# Reading a minibinder interface, edit by edit

The binder covers a patch of helices and loops on a carboxymuconolactone decarboxylase family protein from Gammaproteobacteria. This surface mixes nonpolar side chains with charged groups and exposed backbone. All structures and binding outcomes here are computed, not measured in a laboratory.

Target sequence: MSNYACVNYEHASDELRAIYDEVRDTMGDRELPNWLTYMGEMPHMVRSTWSLLKSILVEGHLSPLLQDLIMYTVAYHRTVPYCMALHASNLIRMTESLSFQDLEDIALGDSRGFIPPRYETATRIAATLAKSDCALSEKDFTALMNAGFDRTQALEITMLVSVSLFFNTYTFAANLPVDPEIQRLVKKSQGHRITHKS

Starting binder, 76 residues: MSDLEQLRSVRSAEELLEFFRELRESGKMTREQARRILARLREEYPDALEKLSTGDIFVLSEIDELARSEGVYLSR

Predicted starting complex, target first:
Amino acid sequence: MSNYACVNYEHASDELRAIYDEVRDTMGDRELPNWLTYMGEMPHMVRSTWSLLKSILVEGHLSPLLQDLIMYTVAYHRTVPYCMALHASNLIRMTESLSFQDLEDIALGDSRGFIPPRYETATRIAATLAKSDCALSEKDFTALMNAGFDRTQALEITMLVSVSLFFNTYTFAANLPVDPEIQRLVKKSQGHRITHKS
Amino acid sequence: MSDLEQLRSVRSAEELLEFFRELRESGKMTREQARRILARLREEYPDALEKLSTGDIFVLSEIDELARSEGVYLSR
């Protein structure tokens, strides 16, 4: 169990509620996620963290599907239950066809061509960065360019991995519980395997 | 020359995605074309987006990436 408690909307200050409202409105979420509300005792941290996430996830040029593939891959290699469940749930919600085996295969670099080659390149590089603190090699940077990413998108991938590691550390160290809605979606999907169409 | 004029003759979500694939394969896809394709999918064929195959979902995701630089998002 977490040593921390969430700050529910009904108990939040006006400042915190305004941030909660903006997050829900921007992300289209019905429920406030635990990564947000368990930070609620520090509204200034919530504001700063949300500003960073919005810059990367909303104002950036990587699609939500690619973003969640990268973030799932990072969480997989860091073995962070909260972030794995969250990003798997987003991917399941965005597609009818991805299974947990498919997500594992992608994270391990064995997608067998069922995702776009540029997405295979991006997730491979995300896995490398998650497993080490190494700088992006010239070979890996060239691979991103050859896959069709521009320099700005390559930096976005790096920033996305960085914020993923930030949340991996936070959610794991704080032992955040997986949101009930996310848990239900993940459990509902666990018995299904869907054959991919290329 | 205006590939945008050819885009106006397209009459289904599947035709829009195929048009995108053709432009990508030719090396001629612009960010403006991606923006217009995404805008049409959202405005004219929202129900068809729920019926896409896995392959079409990934094509749509690549369209979304190109369109986002032009201020058009598949969803927010």

At the start, the binder's fifth helix makes most of the contacts. Every edit is to the binder, and each variant is built on and compared with the current lead, initially the starting design.

## 1. Variant S61M

Q: True or false: S61M would boost affinity for the target.

A: False; predicted affinity goes down. Binder Ser61 hydrogen-bonds to target Ser63 and Tyr119 and rests against target Leu65. With methionine, the binder cannot be placed reliably. The longer side chain probably crowds a site suited to a small hydroxyl. The edit is dropped.

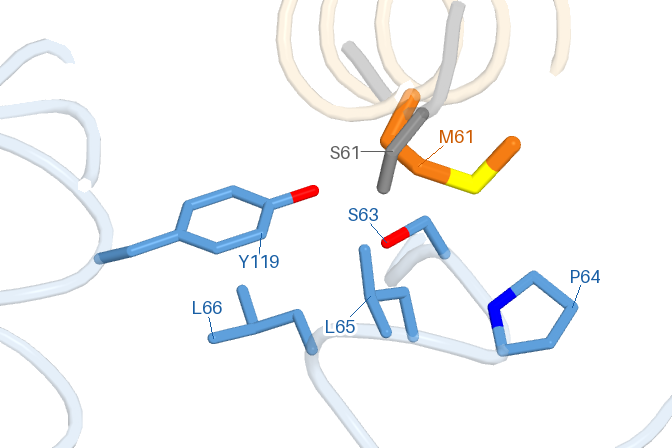
S61M, with the old side chain in gray, the new one in orange, and target residues including Ser63, Leu65 and Tyr119 in blue. The close-ups each come from a single predicted structure, whose polar contacts are dashed; the description keeps to bonds found in a majority of the models.

## 2. Variant D64V

Q: Does D64V leave affinity intact?

A: Yes, predicted affinity is essentially intact. Valine touches target Ser63 as aspartate does, suggesting that this contact needs no charge. Elsewhere, the salt bridge from binder Arg31 to target Asp150 disappears. The current lead stays.

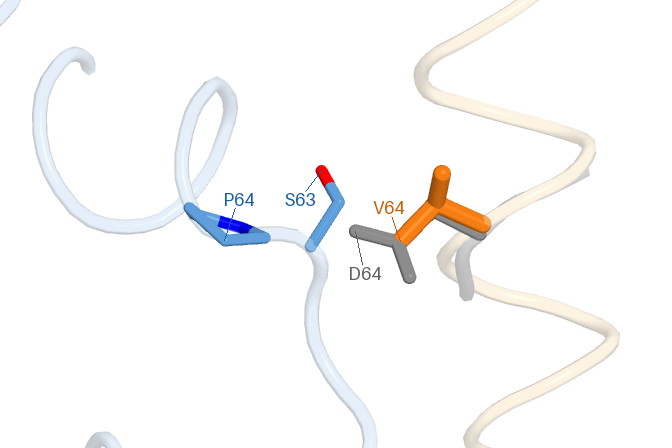
D64V beside target Ser63 and Pro64.

## 3. Variant R8F, R31E, Y73E

Q: Can you tell me whether binding gets worse or better with R8F, R31E and Y73E?

A: Worse, by prediction, and no dependable complex emerges. In the current lead, binder Arg8 has no steady target contact, while binder Tyr73 grazes target Val58 and Glu59. R31E puts an acid in place of target Asp150's salt-bridge partner. Repulsion is plausible, but no edit is isolated, and none is kept.

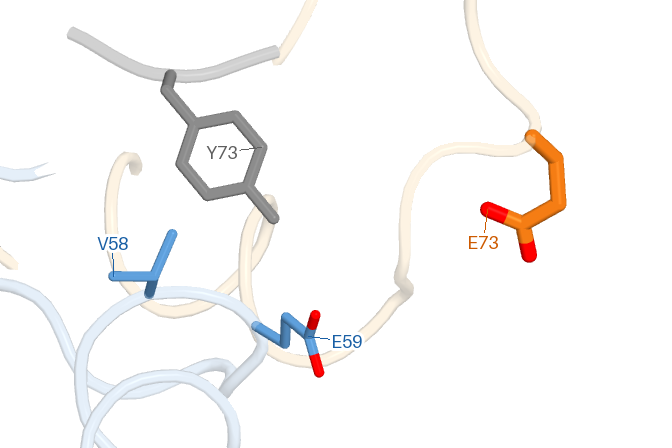
Y73E, laid onto the earlier pose, near target Val58 and Glu59.

## 4. Variant E50S, F58M

Q: E50S with F58M: good idea or bad idea for binding?

A: Bad idea; modelled binding drops, and the binder's position becomes uncertain. Binder Glu50 has no lasting target contact, whereas binder Phe58 nestles against target Leu65, Ile115, Pro116 and Tyr119. Losing its flat ring from this nonpolar patch is the likelier cause. Both edits are dropped.

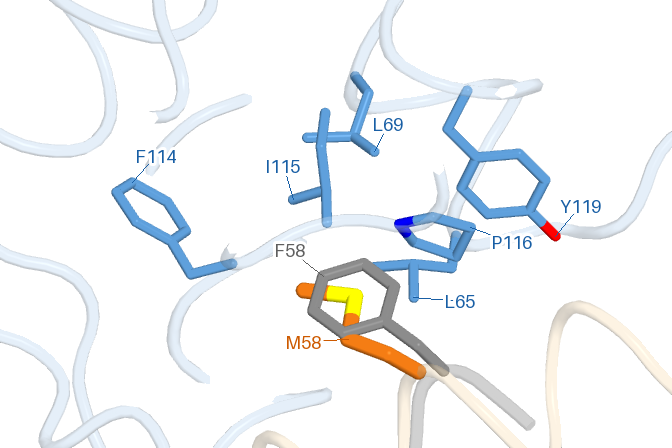
F58M among target Leu65, Ile115, Pro116 and Tyr119.

## 5. Variant T54S, E62I

Q: Suppose T54S and E62I are introduced. What happens to binding?

A: Predicted binding decreases, with no trustworthy placement. Binder Thr54 hydrogen-bonds to target Ser97, which serine could also do. Binder Glu62 lies against target Pro116 and Tyr119 and forms a salt bridge with target Arg118. Isoleucine cannot form that bridge, which may explain the loss. Neither edit is kept.

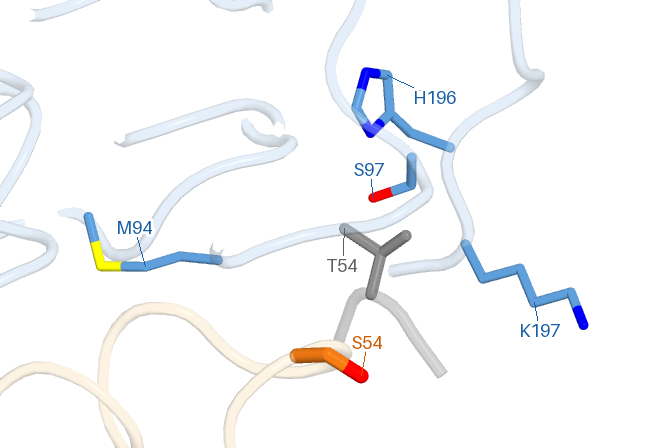
T54S, laid onto the earlier pose, near target Met94, Ser97 and His196.

## 6. Variant L60Y

Q: What happens to affinity when L60Y is introduced?

A: Predicted affinity rises, and this variant becomes the current lead. Neither side chain at this fifth-helix position steadily touches the target. Elsewhere, binder Ile57 gains contact with target Leu65, and binder Tyr73 with target Glu59. Binder Arg31, Thr54 and Ser61 lose polar links to target Asp150, Ser97 and Ser63, respectively. The effect may be indirect; the contacts do not clearly explain it.

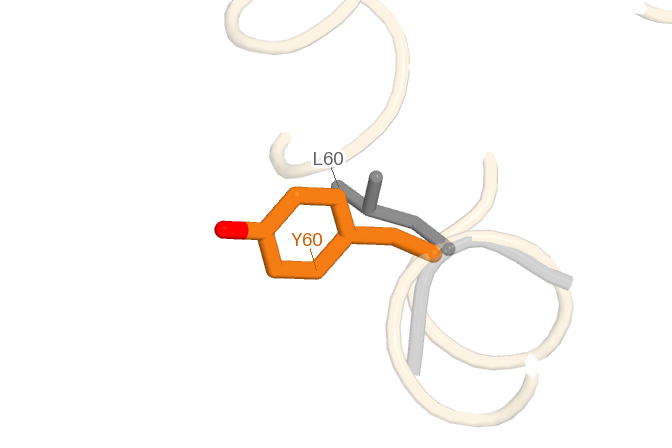
L60Y, with no target residue close enough to draw.

## 7. Variant S26E

Q: True or false: S26E would boost affinity.

A: False; computed affinity stays about level. This position in the binder's second helix makes no steady target contact with either side chain. The current lead stays.

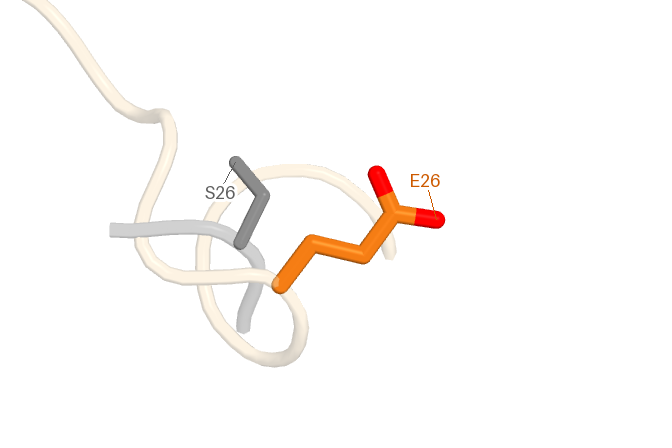
S26E, with the old binder laid onto the new pose and no target residue nearby.

## 8. Variant I57F, R68H

Q: Do I57F and R68H leave affinity intact?

A: No, predicted affinity drops sharply, and the binder has no reliable placement. Binder Ile57 fits against target Leu65 and Thr95, while binder Arg68 touches target His61 and hydrogen-bonds to the backbone of target Gly60. Phenylalanine may be too bulky, histidine too short, or both. Neither is kept.

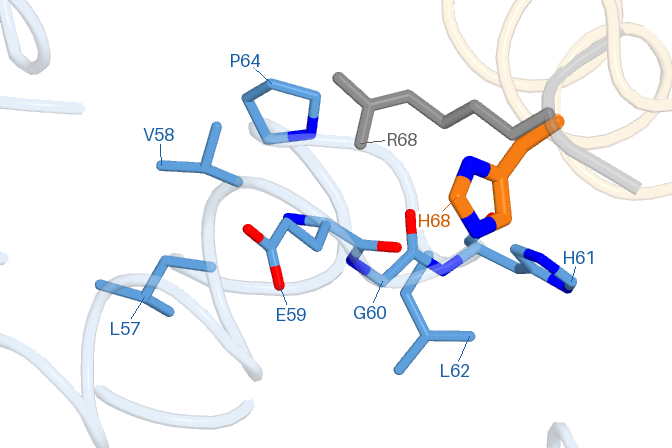
R68H, laid onto the earlier pose, near target Gly60, His61 and Leu62.

## 9. Variant I57E, S61N, R68K

Q: Does binding get worse or better with I57E, S61N and R68K?

A: Much worse, the prediction says, with no convincing complex. Binder Ile57 and Ser61 both touch target Leu65, a nonpolar neighbour that probably suits neither a charge nor a larger amide. Lysine keeps binder Arg68's charge but lacks its broad hydrogen-bonding group. These effects cannot be separated, and all three edits are dropped.

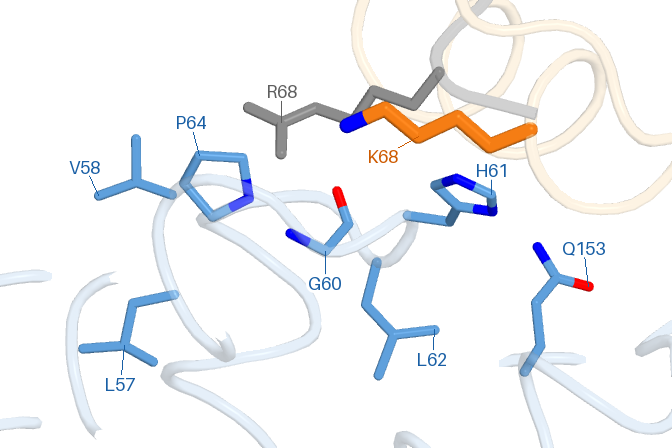
R68K, laid onto the earlier pose, near target Gly60, His61 and Pro64.

## 10. Variant Y73E

Q: Y73E alone: good idea or bad idea?

A: Neither, really; predicted binding holds steady. In a binder loop, Tyr73 touches target Glu59 and hydrogen-bonds to its backbone. Glutamate loses both contacts, so they seem dispensable. This points toward R8F or R31E in variant 3, although the background differs. The current lead stays.

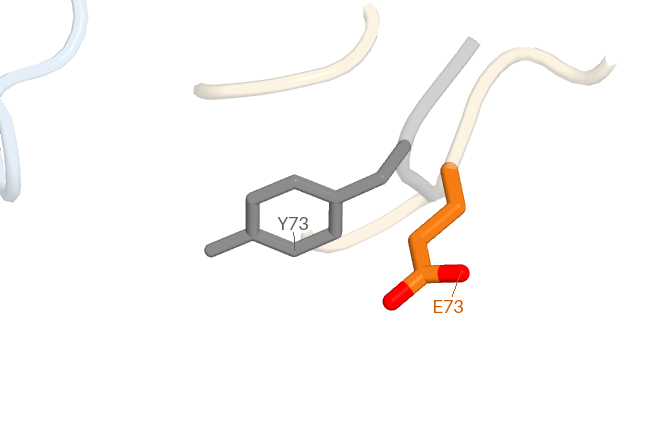
Y73E, with the old binder laid onto the new pose and no target residue nearby.

## 11. Variant E50Y, T54I, D64E

Q: Suppose E50Y, T54I and D64E go in together. What happens to binding?

A: Predicted binding increases greatly, making this the current lead. The old residues make little or no target contact. Now Tyr50, in the binder's fourth helix, lies along target Arg93 through Glu96, with a backbone-to-backbone hydrogen bond to target Glu96 and another hydrogen bond to target Arg193. Binder Ile54 meets target Leu98 and His196, and the longer binder Glu64 reaches target Pro64.

The pose shifts, bringing binder Lys51, Leu52 and Ile57 to target Glu96, Ser97 and Leu98, respectively, while binder Glu62 and Glu65 lose some contacts. Broader aromatic and nonpolar packing plausibly helps, but no single edit can take the credit.

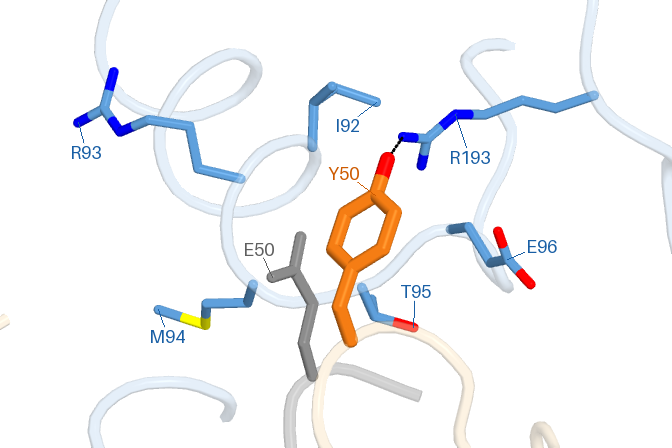
E50Y near target Arg93, Glu96 and Arg193, with the old binder laid onto the new pose.

## 12. Variant L52Y, I54L, F58W

Q: What happens to affinity with L52Y, I54L and F58W?

A: Expected affinity falls steeply, and the bound arrangement becomes uncertain. Binder Leu52 bonds through its backbone to target Ser97, and binder Ile54 and Phe58 supply nonpolar packing. Tryptophan may overfill the patch around target Ile115, though a bulkier loop residue or leucine's different branching could also matter. None is kept.

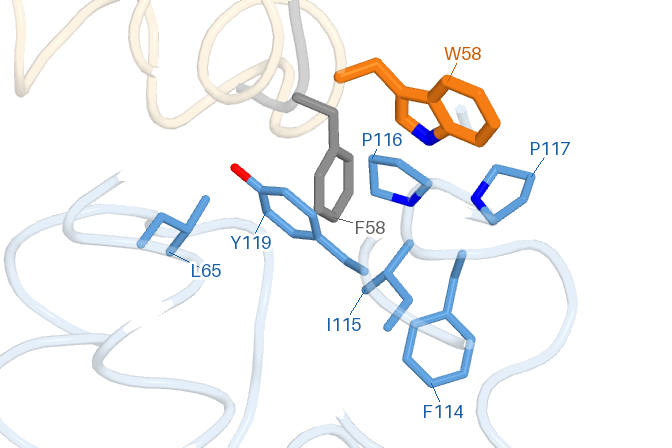
F58W among target Leu65, Ile115, Pro116 and Tyr119.

## 13. Variant I57L, E65W, R76L

Q: True or false: I57L, E65W and R76L would boost affinity.

A: False; predicted affinity goes down. Binder Leu57 keeps isoleucine's partners. Binder Trp65 lies against target Leu66, Arg118, Phe149 and Gln153 but loses glutamate's salt bridge to target Arg118 and hydrogen bond to target Ser63's backbone. R76L removes the last binder residue's contacts, including a hydrogen bond to target Gln67 and a salt bridge to target Asp68. The new packing may not repay these polar losses. The current lead stays.

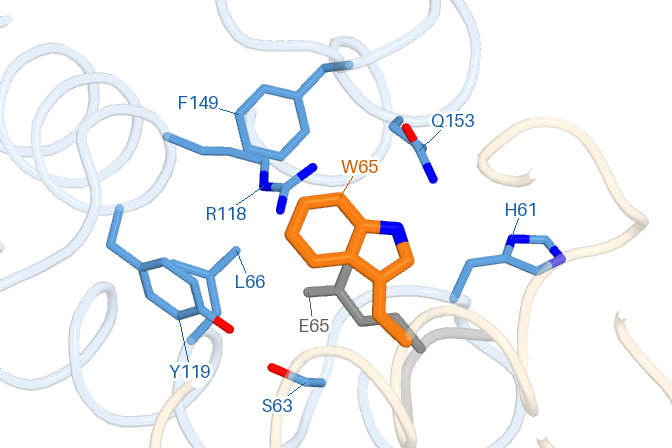
E65W near target Leu66, Arg118, Phe149 and Gln153.

## 14. Variant S69G, E70G

Q: Do S69G and E70G leave affinity unchanged?

A: No, predicted affinity actually increases, and this becomes the current lead. In the loop after the binder's fifth helix, position 69 only brushes target His61 before and after, while binder Gly70 newly skims target His61 and Gln153. Binder Glu65 trades contacts with target Leu62 and Ser63 for a hydrogen bond to target Gln153. Flexible glycines may let the helix end settle differently, but neither is tested alone.

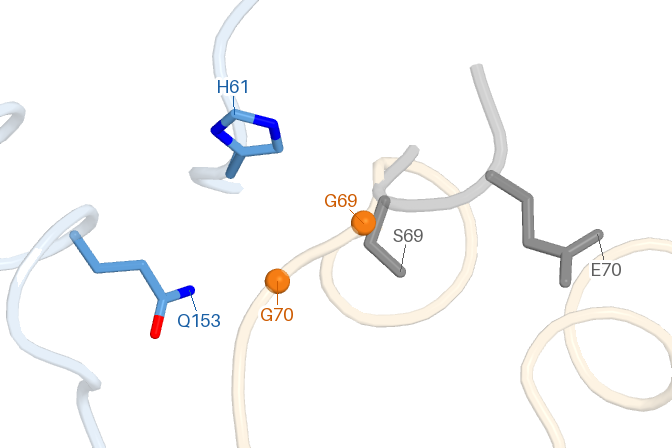
S69G and E70G near target His61 and Gln153, with the old binder laid onto the new pose.

## 15. Variant R24K, R42K, L66V

Q: Can you tell me whether binding gets worse or better with R24K, R42K and L66V?

A: Most likely neither, according to the prediction. These conservative helix edits make no steady target contact. Binder Leu49 gains contacts with target Met94 and Thr95, binder Tyr50 rearranges its own, and binder Lys51 leaves target Glu96, perhaps an even exchange. The edits are not kept.

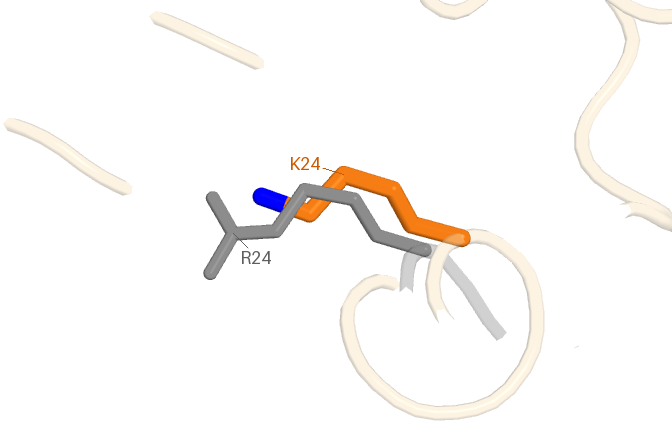
R24K, with no target residue close enough to draw.

## The final design

Variant 14 is the best overall, carrying E50Y, T54I, L60Y, D64E, S69G and E70G. It is predicted to bind far better than the start, and its interface is modelled with confidence.

Final sequence: MSDLEQLRSVRSAEELLEFFRELRESGKMTREQARRILARLREEYPDALYKLSIGDIFVYSEIEELARGGGVYLSR

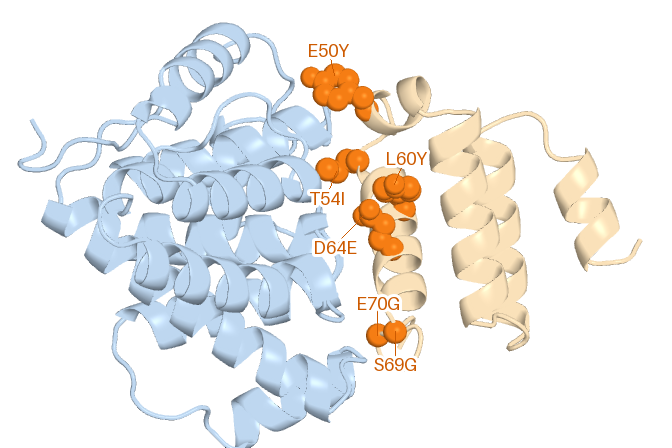
The final complex, with the target pale blue, the binder pale orange and side chains that differ from the start as orange spheres.

## What this target wants from a binder

The predictions favor a helix with a closely fitted nonpolar face: binder Ile57 against target Leu65, Thr95 and Leu98, and binder Phe58 against target Leu65, Ile115, Pro116 and Tyr119, with a small serine at binder position 61. At the edge, they favor an acid at binder position 65 for target Arg118, and arginine at binder position 68 for the target's backbone. Most of these preferences are inferred from combined edits.

They also favor aromatic Tyr50, branched Ile54 and Glu64 as a set on the binder, extending its reach along target Arg93 to Leu98. Binder Tyr60 and the Gly69–Gly70 pair improve predicted binding despite little direct contact.

Avoid methionine at binder position 61, and be wary of reshaping binder Ile57 or Phe58, shortening binder Arg68, or making binder Glu62 or Glu65 nonpolar. Every variant containing such an edit is predicted to bind worse.